Interviewer: How does a binder cover a greasy patch ringed by charges and amides? That is the problem at this site on a bacterial putative pre-16S rRNA nuclease.

The target sequence is: MQRILCLDVGTKRIGVAISDPFGKTAQGITTLTRTTFPKDCVQILKILQEYDVEKIIIGLPTDLEDAEGPQAKKVRFFEEGLKKFLKENRLDIPIQFWDESFSSRDAESILLEGDLSRKKRRKVIDKLAAVLILQNYLNSYD

The starting 75-residue minibinder is: SLRSAIRAGLRYLNDNDELDADELKAHARRIAAAAGLERVAEEHAYNFDHGKPENYMVNFFLFIVLILQRVLARQ

A model of the two together, with the target as the first chain:
Amino acid sequence: MQRILCLDVGTKRIGVAISDPFGKTAQGITTLTRTTFPKDCVQILKILQEYDVEKIIIGLPTDLEDAEGPQAKKVRFFEEGLKKFLKENRLDIPIQFWDESFSSRDAESILLEGDLSRKKRRKVIDKLAAVLILQNYLNSYD
Amino acid sequence: SLRSAIRAGLRYLNDNDELDADELKAHARRIAAAAGLERVAEEHAYNFDHGKPENYMVNFFLFIVLILQRVLARQ
């Protein structure tokens, strides 16, 4: 079964998640440190070559309104460049935007109550958005 | 209780730098059972059996968030 890859595109990092072969669960696989756009795309290409990816989901922040904030515009620009890069590399993988917020007083409280070190929290937070976006996408698909 | 099962799982994460897949699955099953959501634990077992160990922590947090979302949706 082909996989679905999810990217959470930030300023300094890109969170990366992948679906299981059955399309039931999302899992985090890495966090990419951004450098230049072409190098970012090469890192993504390496992941695409490792997995049999049928679709890419990119998180898009649209919580309060459709109107584009600065971050949403940066994400759209990234997607446009990535789409062109993939076509130049003979990959015809569709890219779809998906917006889902990770927000719950209980979830937030649990992260803080867990007494995790700041270092461990940072590791989780960097990947958690991509994993949640993808998981909510998978749940909506079924 | 669901709260105590979640706290036990988070304590395991905090106390260990190297996480064991079988321990994480055991914690996930206890949490899911406390919530009546055993199927969620069964589905997420894949992420520990076939996931990379460096991602176990985020995969376990995902599981906790999903359980809580499901529990909150019942209310």
């Amino acid at each position: 079964m082909q996989r679905i890859l999810c990217l959470d595109v930030g300023t300094k990092r890109i969170g990366v998640a992948i679906s299981d072969p059955f399309g039931k669960t999302a899992q985090g696989i890495t966090t990419l440190t951004r450098t230049t756009f072409p190098k970012d795309c090469v890192q993504i290409l390496k992941i695409l070559q490792e997995y049999d990816v049928e679709k890419i989901i990119i998180g898009l922040p649209t919580d309060l309104e459709d109107a584009e904030g600065p971050q949403a515009k940066k994400v759209r620009f990234f997607e446009e460049g990535l789409k062109k890069f993939l076509k130049e590399n003979r990959l015809d993988i569709p890219i779809q935007f998906w917006d889902e917020s990770f927000s719950s007083r209980d979830a937030e409280s649990i992260l803080l109550e867990g007494d995790l070190s700041r270092k461990k929290r940072r590791k989780v937070i960097d990947k958690l958005a991509a994993v949640l976006i993808l998981q909510n996408y998978l749940n909506s698909y079924d | 209780s669901l709260r105590s099962a979640i706290r036990a799982g988070l304590r395991y994460l905090n106390d260990n730098d190297e996480l064991d897949a079988d321990e994480l699955k055991a914690h996930a099953r206890r949490i899911a059972a406390a919530a009546g959501l055993e199927r969620v634990a069964e589905e997420h077992a894949y992420n520990f059996d076939h996931g990379k160990p460096e991602n176990y922590m985020v995969n376990f947090f995902l599981f906790i968030v999903l359980i809580l979302q499901r529990v909150l949706a019942r209310q």

Designer: It has to fit the leucines and valines on the target's helices while giving nearby polar groups partners to replace the water they lose. All the structures and outcomes here come from computation, and none from experiment.

Interviewer: We begin with the binder substitution p.Glu54Lys. What happens?

Designer: Glu54, in helix 4, only grazes target Lys127. Reversing its charge is expected to hurt, so the starting design remains the current lead. The variant has no reliable placement on the target, though repulsion between the lysines is a plausible cause.

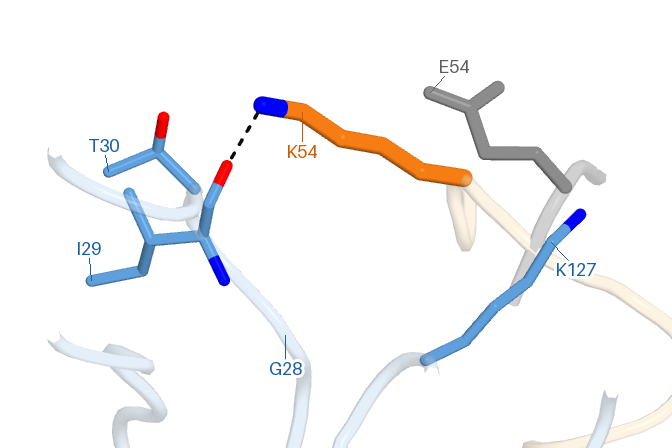
The p.Glu54Lys site is shown near target Ile29 and Lys127, with the old side chain gray, the new one orange and target residues blue. In every panel, a dashed line is a polar contact in that particular model; only those that persist from model to model count as bonds in the text.

Interviewer: What about the opposite reversal, p.Lys52Asp?

Designer: Lys52 sits in a loop, brushing target Gln27 and Glu50. Little change is expected, and lysine stays. Aspartate still skims Gln27, which suggests a position too peripheral for charge to matter much.

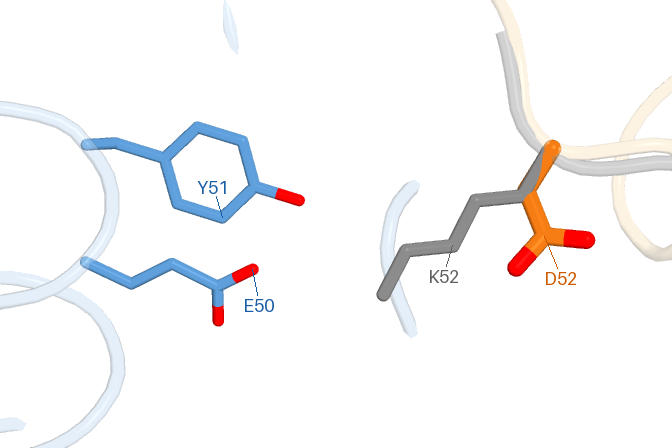
The p.Lys52Asp site appears with target Glu50 and Tyr51.

Interviewer: And p.Gln69Met?

Designer: Gln69, in helix 4, hardly reaches target Asn136. Methionine is expected neither to help nor to hurt, and is not kept. It makes the same faint contact, while binder Val65 loses target Leu132. The added hydrophobic surface apparently finds little to cover.

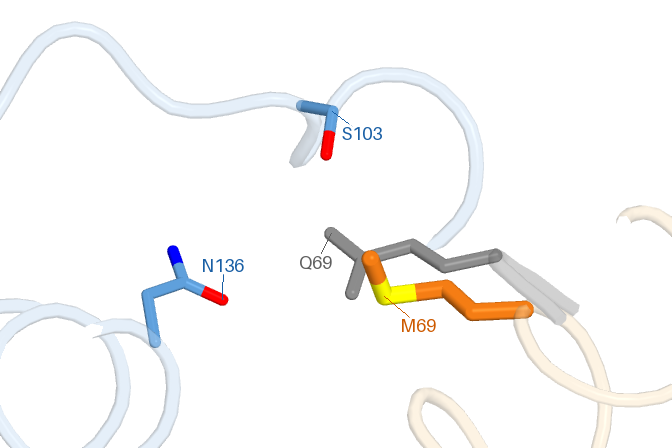
Target Ser103 and Asn136 are drawn around p.Gln69Met.

Interviewer: How does p.Met57Leu fare?

Designer: Met57, also in helix 4, rests against target Lys120 and Val124. The expected effect is neutral, so methionine remains. Leucine keeps those partners and adds target Lys123, while binder Val65 again loses Leu132. Either side chain seems able to cover the valine and the lysine's hydrocarbon stem.

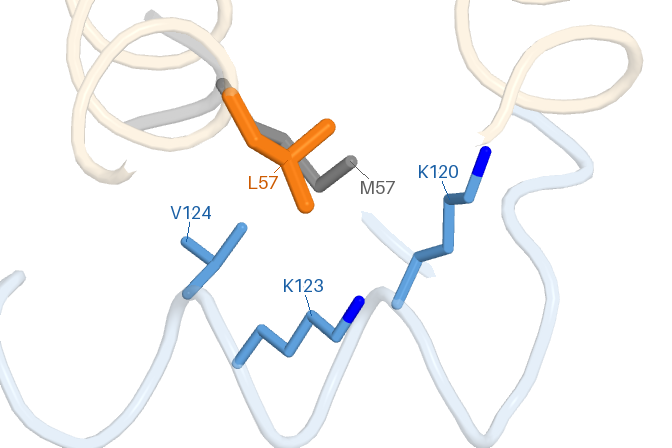
The p.Met57Leu site is shown with target Lys120, Lys123 and Val124.

Interviewer: What does p.Leu62Trp do?

Designer: Leu62 points from helix 4 toward target Ala26, Val131, Leu132 and Gln135. Tryptophan is expected to hurt and is set aside. No dependable bound arrangement emerges; the large indole ring probably needs more room than this recess offers.

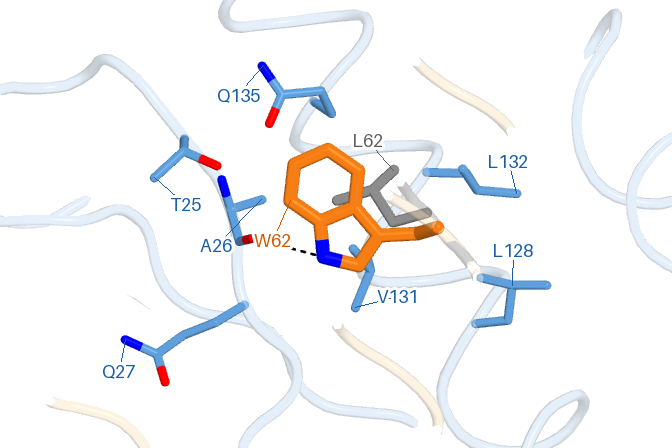
Target Ala26, Val131, Leu132 and Gln135 surround p.Leu62Trp.

Interviewer: In helix 3, what about p.Asn47Thr?

Designer: Asn47 hydrogen-bonds to target Thr25 and the backbone of Ala26, and lies against Gln27. This substitution is expected to hurt, leaving the current lead unchanged. The complex is too uncertain to read contacts from. Threonine branches close to the backbone, which may fit poorly here.

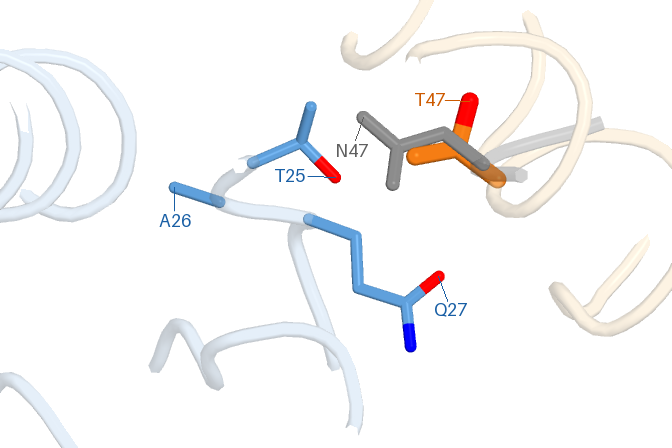
The p.Asn47Thr site appears with target Thr25, Ala26 and Gln27.

Interviewer: And p.Leu72Arg?

Designer: Leu72, near the end of helix 4, has no consistent partner on the target. Arginine is expected to help greatly, and this variant becomes the current lead. It has no consistent partner either, and binder Val65 loses target Phe102, so the contacts do not explain the gain. Replacing an exposed hydrophobic group with a polar one may be what counts.

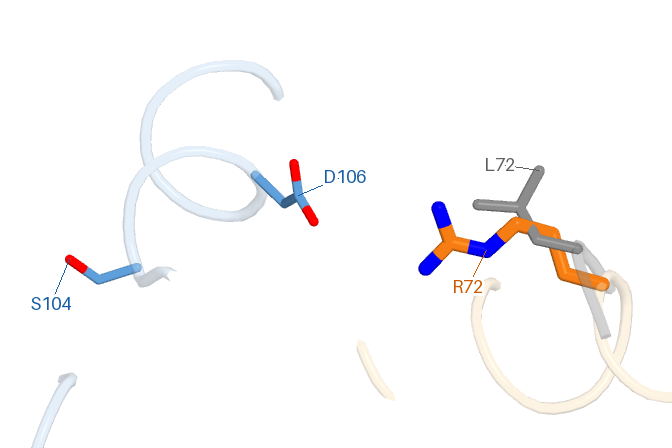
Target Ser104 and Asp106 are drawn beside p.Leu72Arg.

Interviewer: With that in place, what does p.Leu66Asp do?

Designer: Leu66, in helix 4, leans on target Gln135. The change is expected to help and is carried forward. Aspartate keeps that contact and hydrogen-bonds to target Asn139. Binder Arg70 now also bonds to Asn139 and forms a salt bridge with target Asp142. Elsewhere, binder Tyr46 gains target Phe22, while binder Asn55 loses contacts at target Gly28 and Ile29. This amide-rich edge likely prefers a hydrogen-bonding partner to a hydrocarbon.

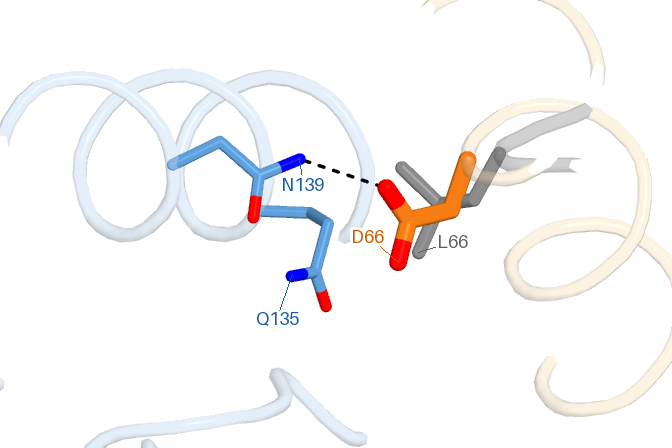
The p.Leu66Asp site is shown with target Gln135 and Asn139.

Interviewer: What comes of p.Phe61Asn?

Designer: In the current lead, Phe61 extends from helix 4 onto target Ile110, Leu111 and Leu116. Asparagine is expected to hurt, so the ring stays. The smaller residue touches target Leu111 and Val124. Binder Asn14 gains a bond to the backbone of target Asp115, and binder Asn59 slips off target Gln27. A short polar amide is presumably poor cover for so oily a surface.

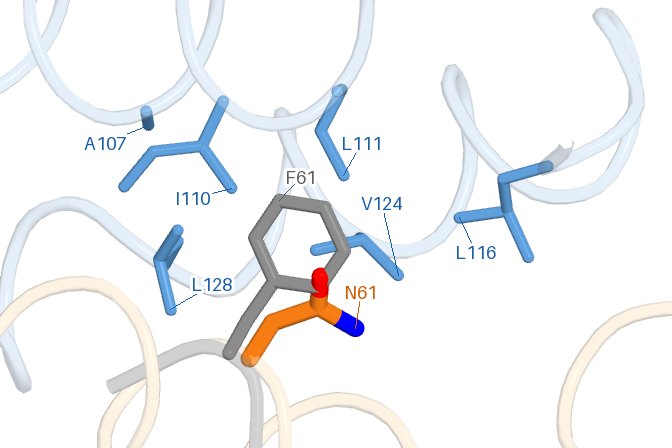
Target Ile110, Leu111, Leu116 and Val124 frame p.Phe61Asn.

Interviewer: And p.Tyr46Phe?

Designer: Tyr46, in helix 3, lies across the target loop of Asp20, Pro21 and Phe22. Removing its hydroxyl is expected to hurt, and tyrosine is retained. Phenylalanine touches the same residues, so the contacts leave this unexplained. The hydroxyl may suit the partly polar surroundings.

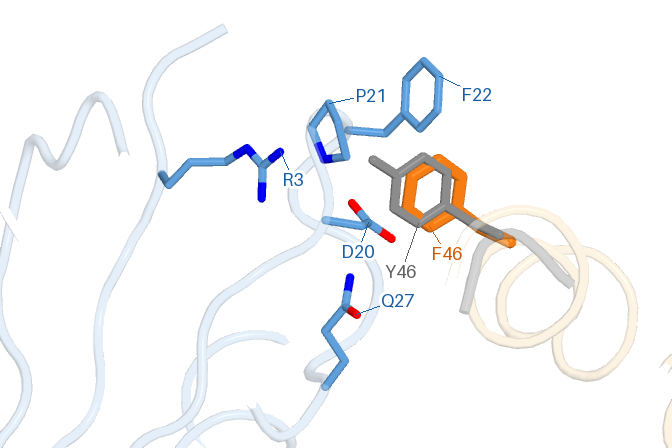
The p.Tyr46Phe site appears with target Asp20, Pro21 and Phe22.

Interviewer: How about p.His44Arg, in the same helix?

Designer: His44 sits against target Thr25. Arginine is expected to hurt badly and is dropped. It keeps that contact and even adds a hydrogen bond to Thr25, but binder Tyr46 loses target Phe22 and binder Asp66 loses its packing against target Gln135. The long side chain may unsettle its neighbours at a cost the new bond cannot repay.

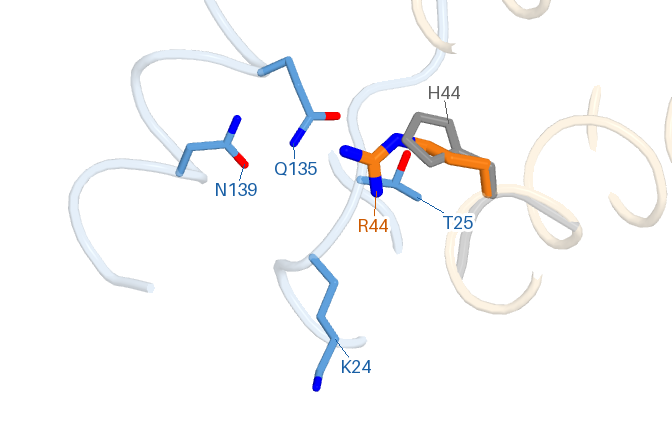
Target Lys24, Thr25, Gln135 and Asn139 are drawn around p.His44Arg.

Interviewer: What happens with p.Asn47Ser?

Designer: Asn47 still hydrogen-bonds to target Thr25 and the Ala26 backbone. Serine is expected to help a great deal, and it joins the current lead. It gives up those bonds and simply rests on target Gln27, while binder Asn55 regains packing against target Gly28 and binder Tyr46 loses target Phe22. That hardly accounts for so large a gain. Given the threonine result, a compact, unbranched start to the side chain may matter more than the bonds.

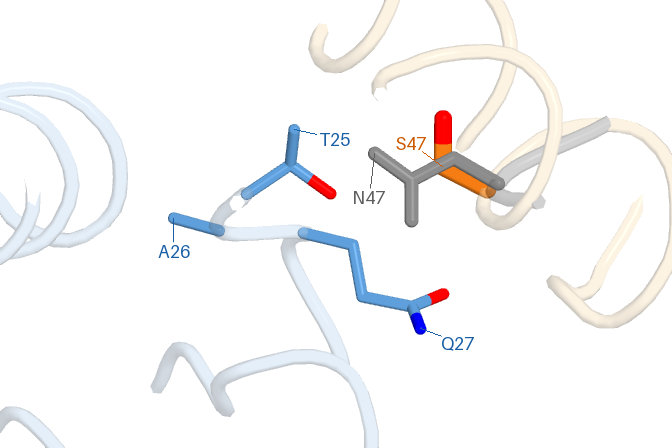
The p.Asn47Ser site is shown with target Thr25, Ala26 and Gln27.

Interviewer: This round combines p.Met57Asp, p.Asn59Asp and p.Asp66Thr, all in helix 4. What do they replace?

Designer: Met57 covers target Lys120 and Val124. Asn59 meets target Gln27 and bonds to the Gly28 backbone, and Asp66 meets target Gln135 and bonds to Asn139. Together the substitutions are expected to hurt, and none is kept.

Asp57 retains Val124 and forms a salt bridge with target Lys127, Asp59 preserves the old contacts, and Thr66 only grazes Gln135. Binder Asn55 loses Lys127 and binder Ser47 loses Gln27, although backbone-mediated bonds now link binder Glu54 to Lys127 and binder Asn14 to target Ser117. The lost Asn139 bond or the cost of burying charge could be responsible, but their effects cannot be separated.

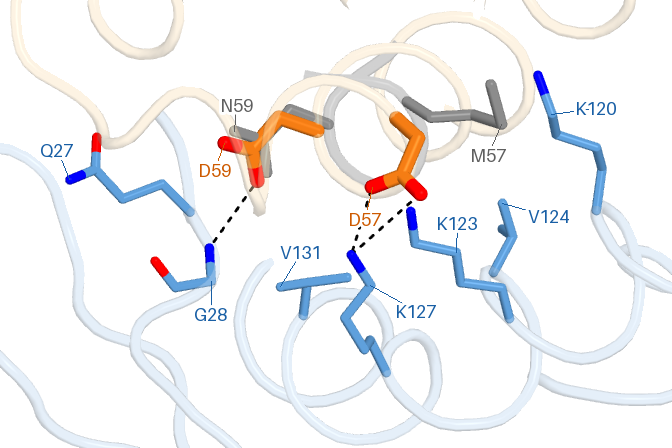
The p.Met57Asp and p.Asn59Asp sites appear with target Gln27, Gly28, Val124 and Lys127.

Interviewer: What about p.Ser47Gln, p.Val65Met and p.Arg72Val together?

Designer: Ser47 touches target Gln27. Val65, in helix 4, nestles among target Asp106, Ala107, Ile110 and Leu132, and Arg72 by now has a salt bridge with Asp106. The combination is expected to hurt severely, so the current lead stands. No trustworthy complex is predicted. Crowding at binder positions 47 and 65 and a hydrophobic residue back at 72 are all candidates, with none isolated.

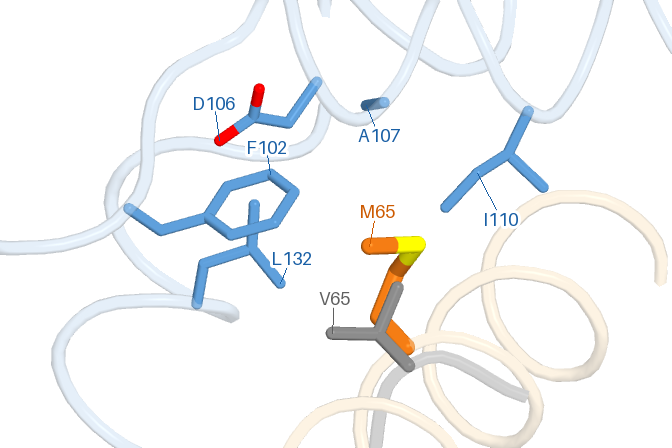
Target Asp106, Ala107, Ile110 and Leu132 surround p.Val65Met.

Interviewer: And p.Asn14Arg, p.Ser47Asn and p.Leu62Gly?

Designer: Asn14, in helix 1, touches target Leu116 and bonds through its own backbone to target Lys120. Ser47 rests on target Gln27, and Leu62 fills the recess by target Ala26, Val131, Leu132 and Gln135. This set is expected to help, and all three enter the current lead.

Arg14 lies against target Asp115 and keeps the backbone bond. Asn47 hydrogen-bonds to target Thr25, Gln27 and the Ala26 backbone, while Gly62 scarcely meets the target. Binder Tyr46 regains target Phe22, but binder Asn55 and Leu68 lose packing against target Lys127 and Ile110, respectively. Perhaps less bulk at 62 lets asparagine settle differently, since serine was preferred earlier. No single substitution can take the credit.

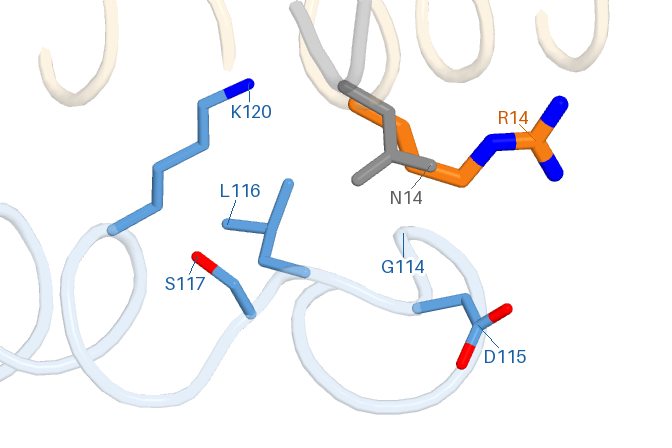
The p.Asn14Arg site is shown with target Asp115, Leu116 and Lys120.

Interviewer: What does p.Arg72Asp do?

Designer: Arg72 is paired with target Asp106. Reversing the charge is expected to make little difference, and arginine stays. Aspartate finds no lasting partner, and binder Arg39 comes near the like charge of target Lys24. The salt bridge therefore looks dispensable, which supports the idea that the earlier gain came from replacing leucine with something polar.

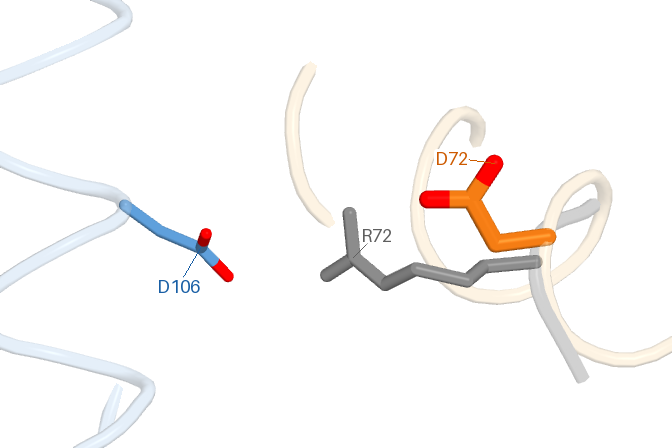
Target Asp106 is drawn beside p.Arg72Asp.

Interviewer: How does p.Asp66Asn compare?

Designer: Asp66 contacts target Gln135 and hydrogen-bonds to Asn139. No real change is expected, so aspartate remains. Asparagine keeps those interactions, though binder Tyr46 loses target Phe22. With leucine faring worse, hydrogen bonding seems more important here than negative charge.

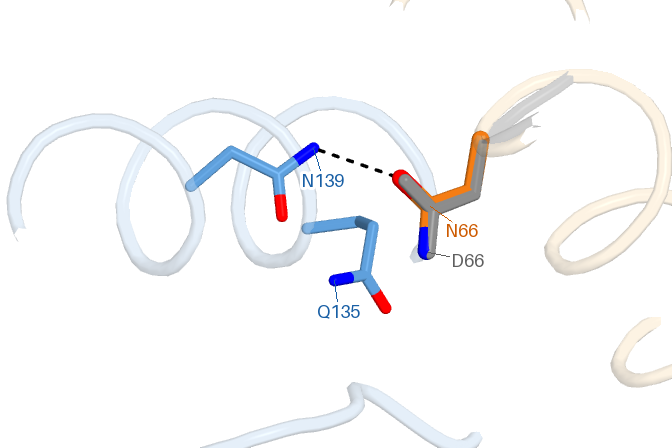
The p.Asp66Asn site appears with target Gln135 and Asn139.

Interviewer: In helix 1, what about p.Arg3Lys, p.Ile6Lys and p.Arg14Lys?

Designer: Binder Arg3 forms a salt bridge with target Glu113, which Ile6 just brushes. Arg14 touches target Asp115, with its backbone bonded to Lys120. The set is expected to leave things about level and is not adopted. Lys3 lets go of Glu113, but Lys6 takes over the bridge, and Lys14 keeps the old contacts while forming a bridge to Asp115. These acidic residues seem to accept positive charge in more than one arrangement, though opposing effects could be cancelling.

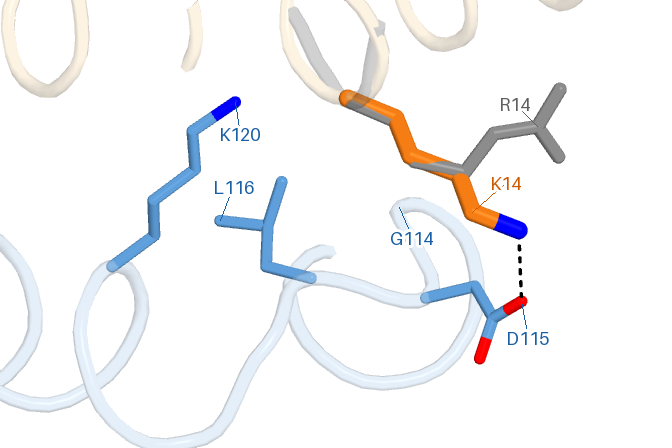
Target Asp115, Leu116 and Lys120 are drawn around p.Arg14Lys.

Interviewer: Which design comes out best overall?

Designer: The one carrying p.Asn14Arg, p.Leu62Gly, p.Leu66Asp and p.Leu72Arg, with position 47 back at asparagine. It is predicted to be far better than the start, and its interface is modelled with confidence.

Its sequence is: SLRSAIRAGLRYLRDNDELDADELKAHARRIAAAAGLERVAEEHAYNFDHGKPENYMVNFFGFIVDILQRVRARQ

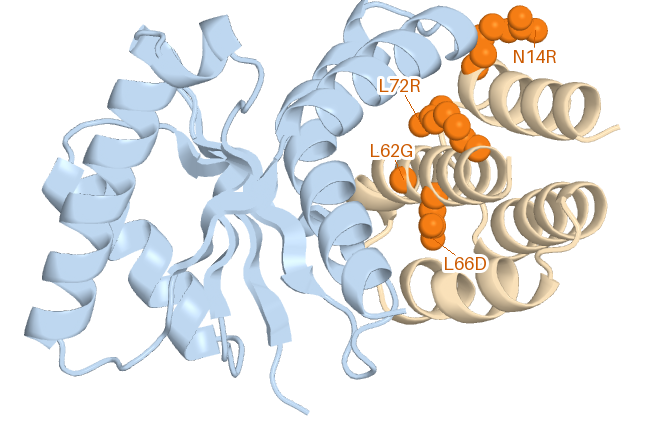
The whole final complex is shown with the target pale blue, the binder pale orange and the side chains that differ from the start as orange spheres.

Interviewer: So what does this target want from a binder?

Designer: The predictions favor a hydrophobic face on helix 4, where Met57, Val58, Phe61, Ile64 and Val65 cover the patch around target Ile110, Leu111, Val124, Leu128 and Leu132. Leucine also serves at 57. Around that face they favor hydrogen bonds: binder Asn55 and Asn59 to the target's Gly28 backbone, and aspartate or asparagine at 66, alongside Arg70, to target Asn139. Binder position 72 does well with either charge.

In helix 3, they favor His44 against target Thr25, Tyr46 over target Pro21, and serine or asparagine at 47, depending on the other substitutions. Helix 1 offers positive residues to target Glu113 and Asp115, while binder backbone groups and Asp17 hold target Lys120.

They disfavor lysine at binder position 54, arginine at 44, phenylalanine at 46, threonine at 47, a small polar residue at 61 and leucine at 66 or 72. At 62 they disfavor tryptophan's bulk, while support for glycine comes only in combination with other substitutions.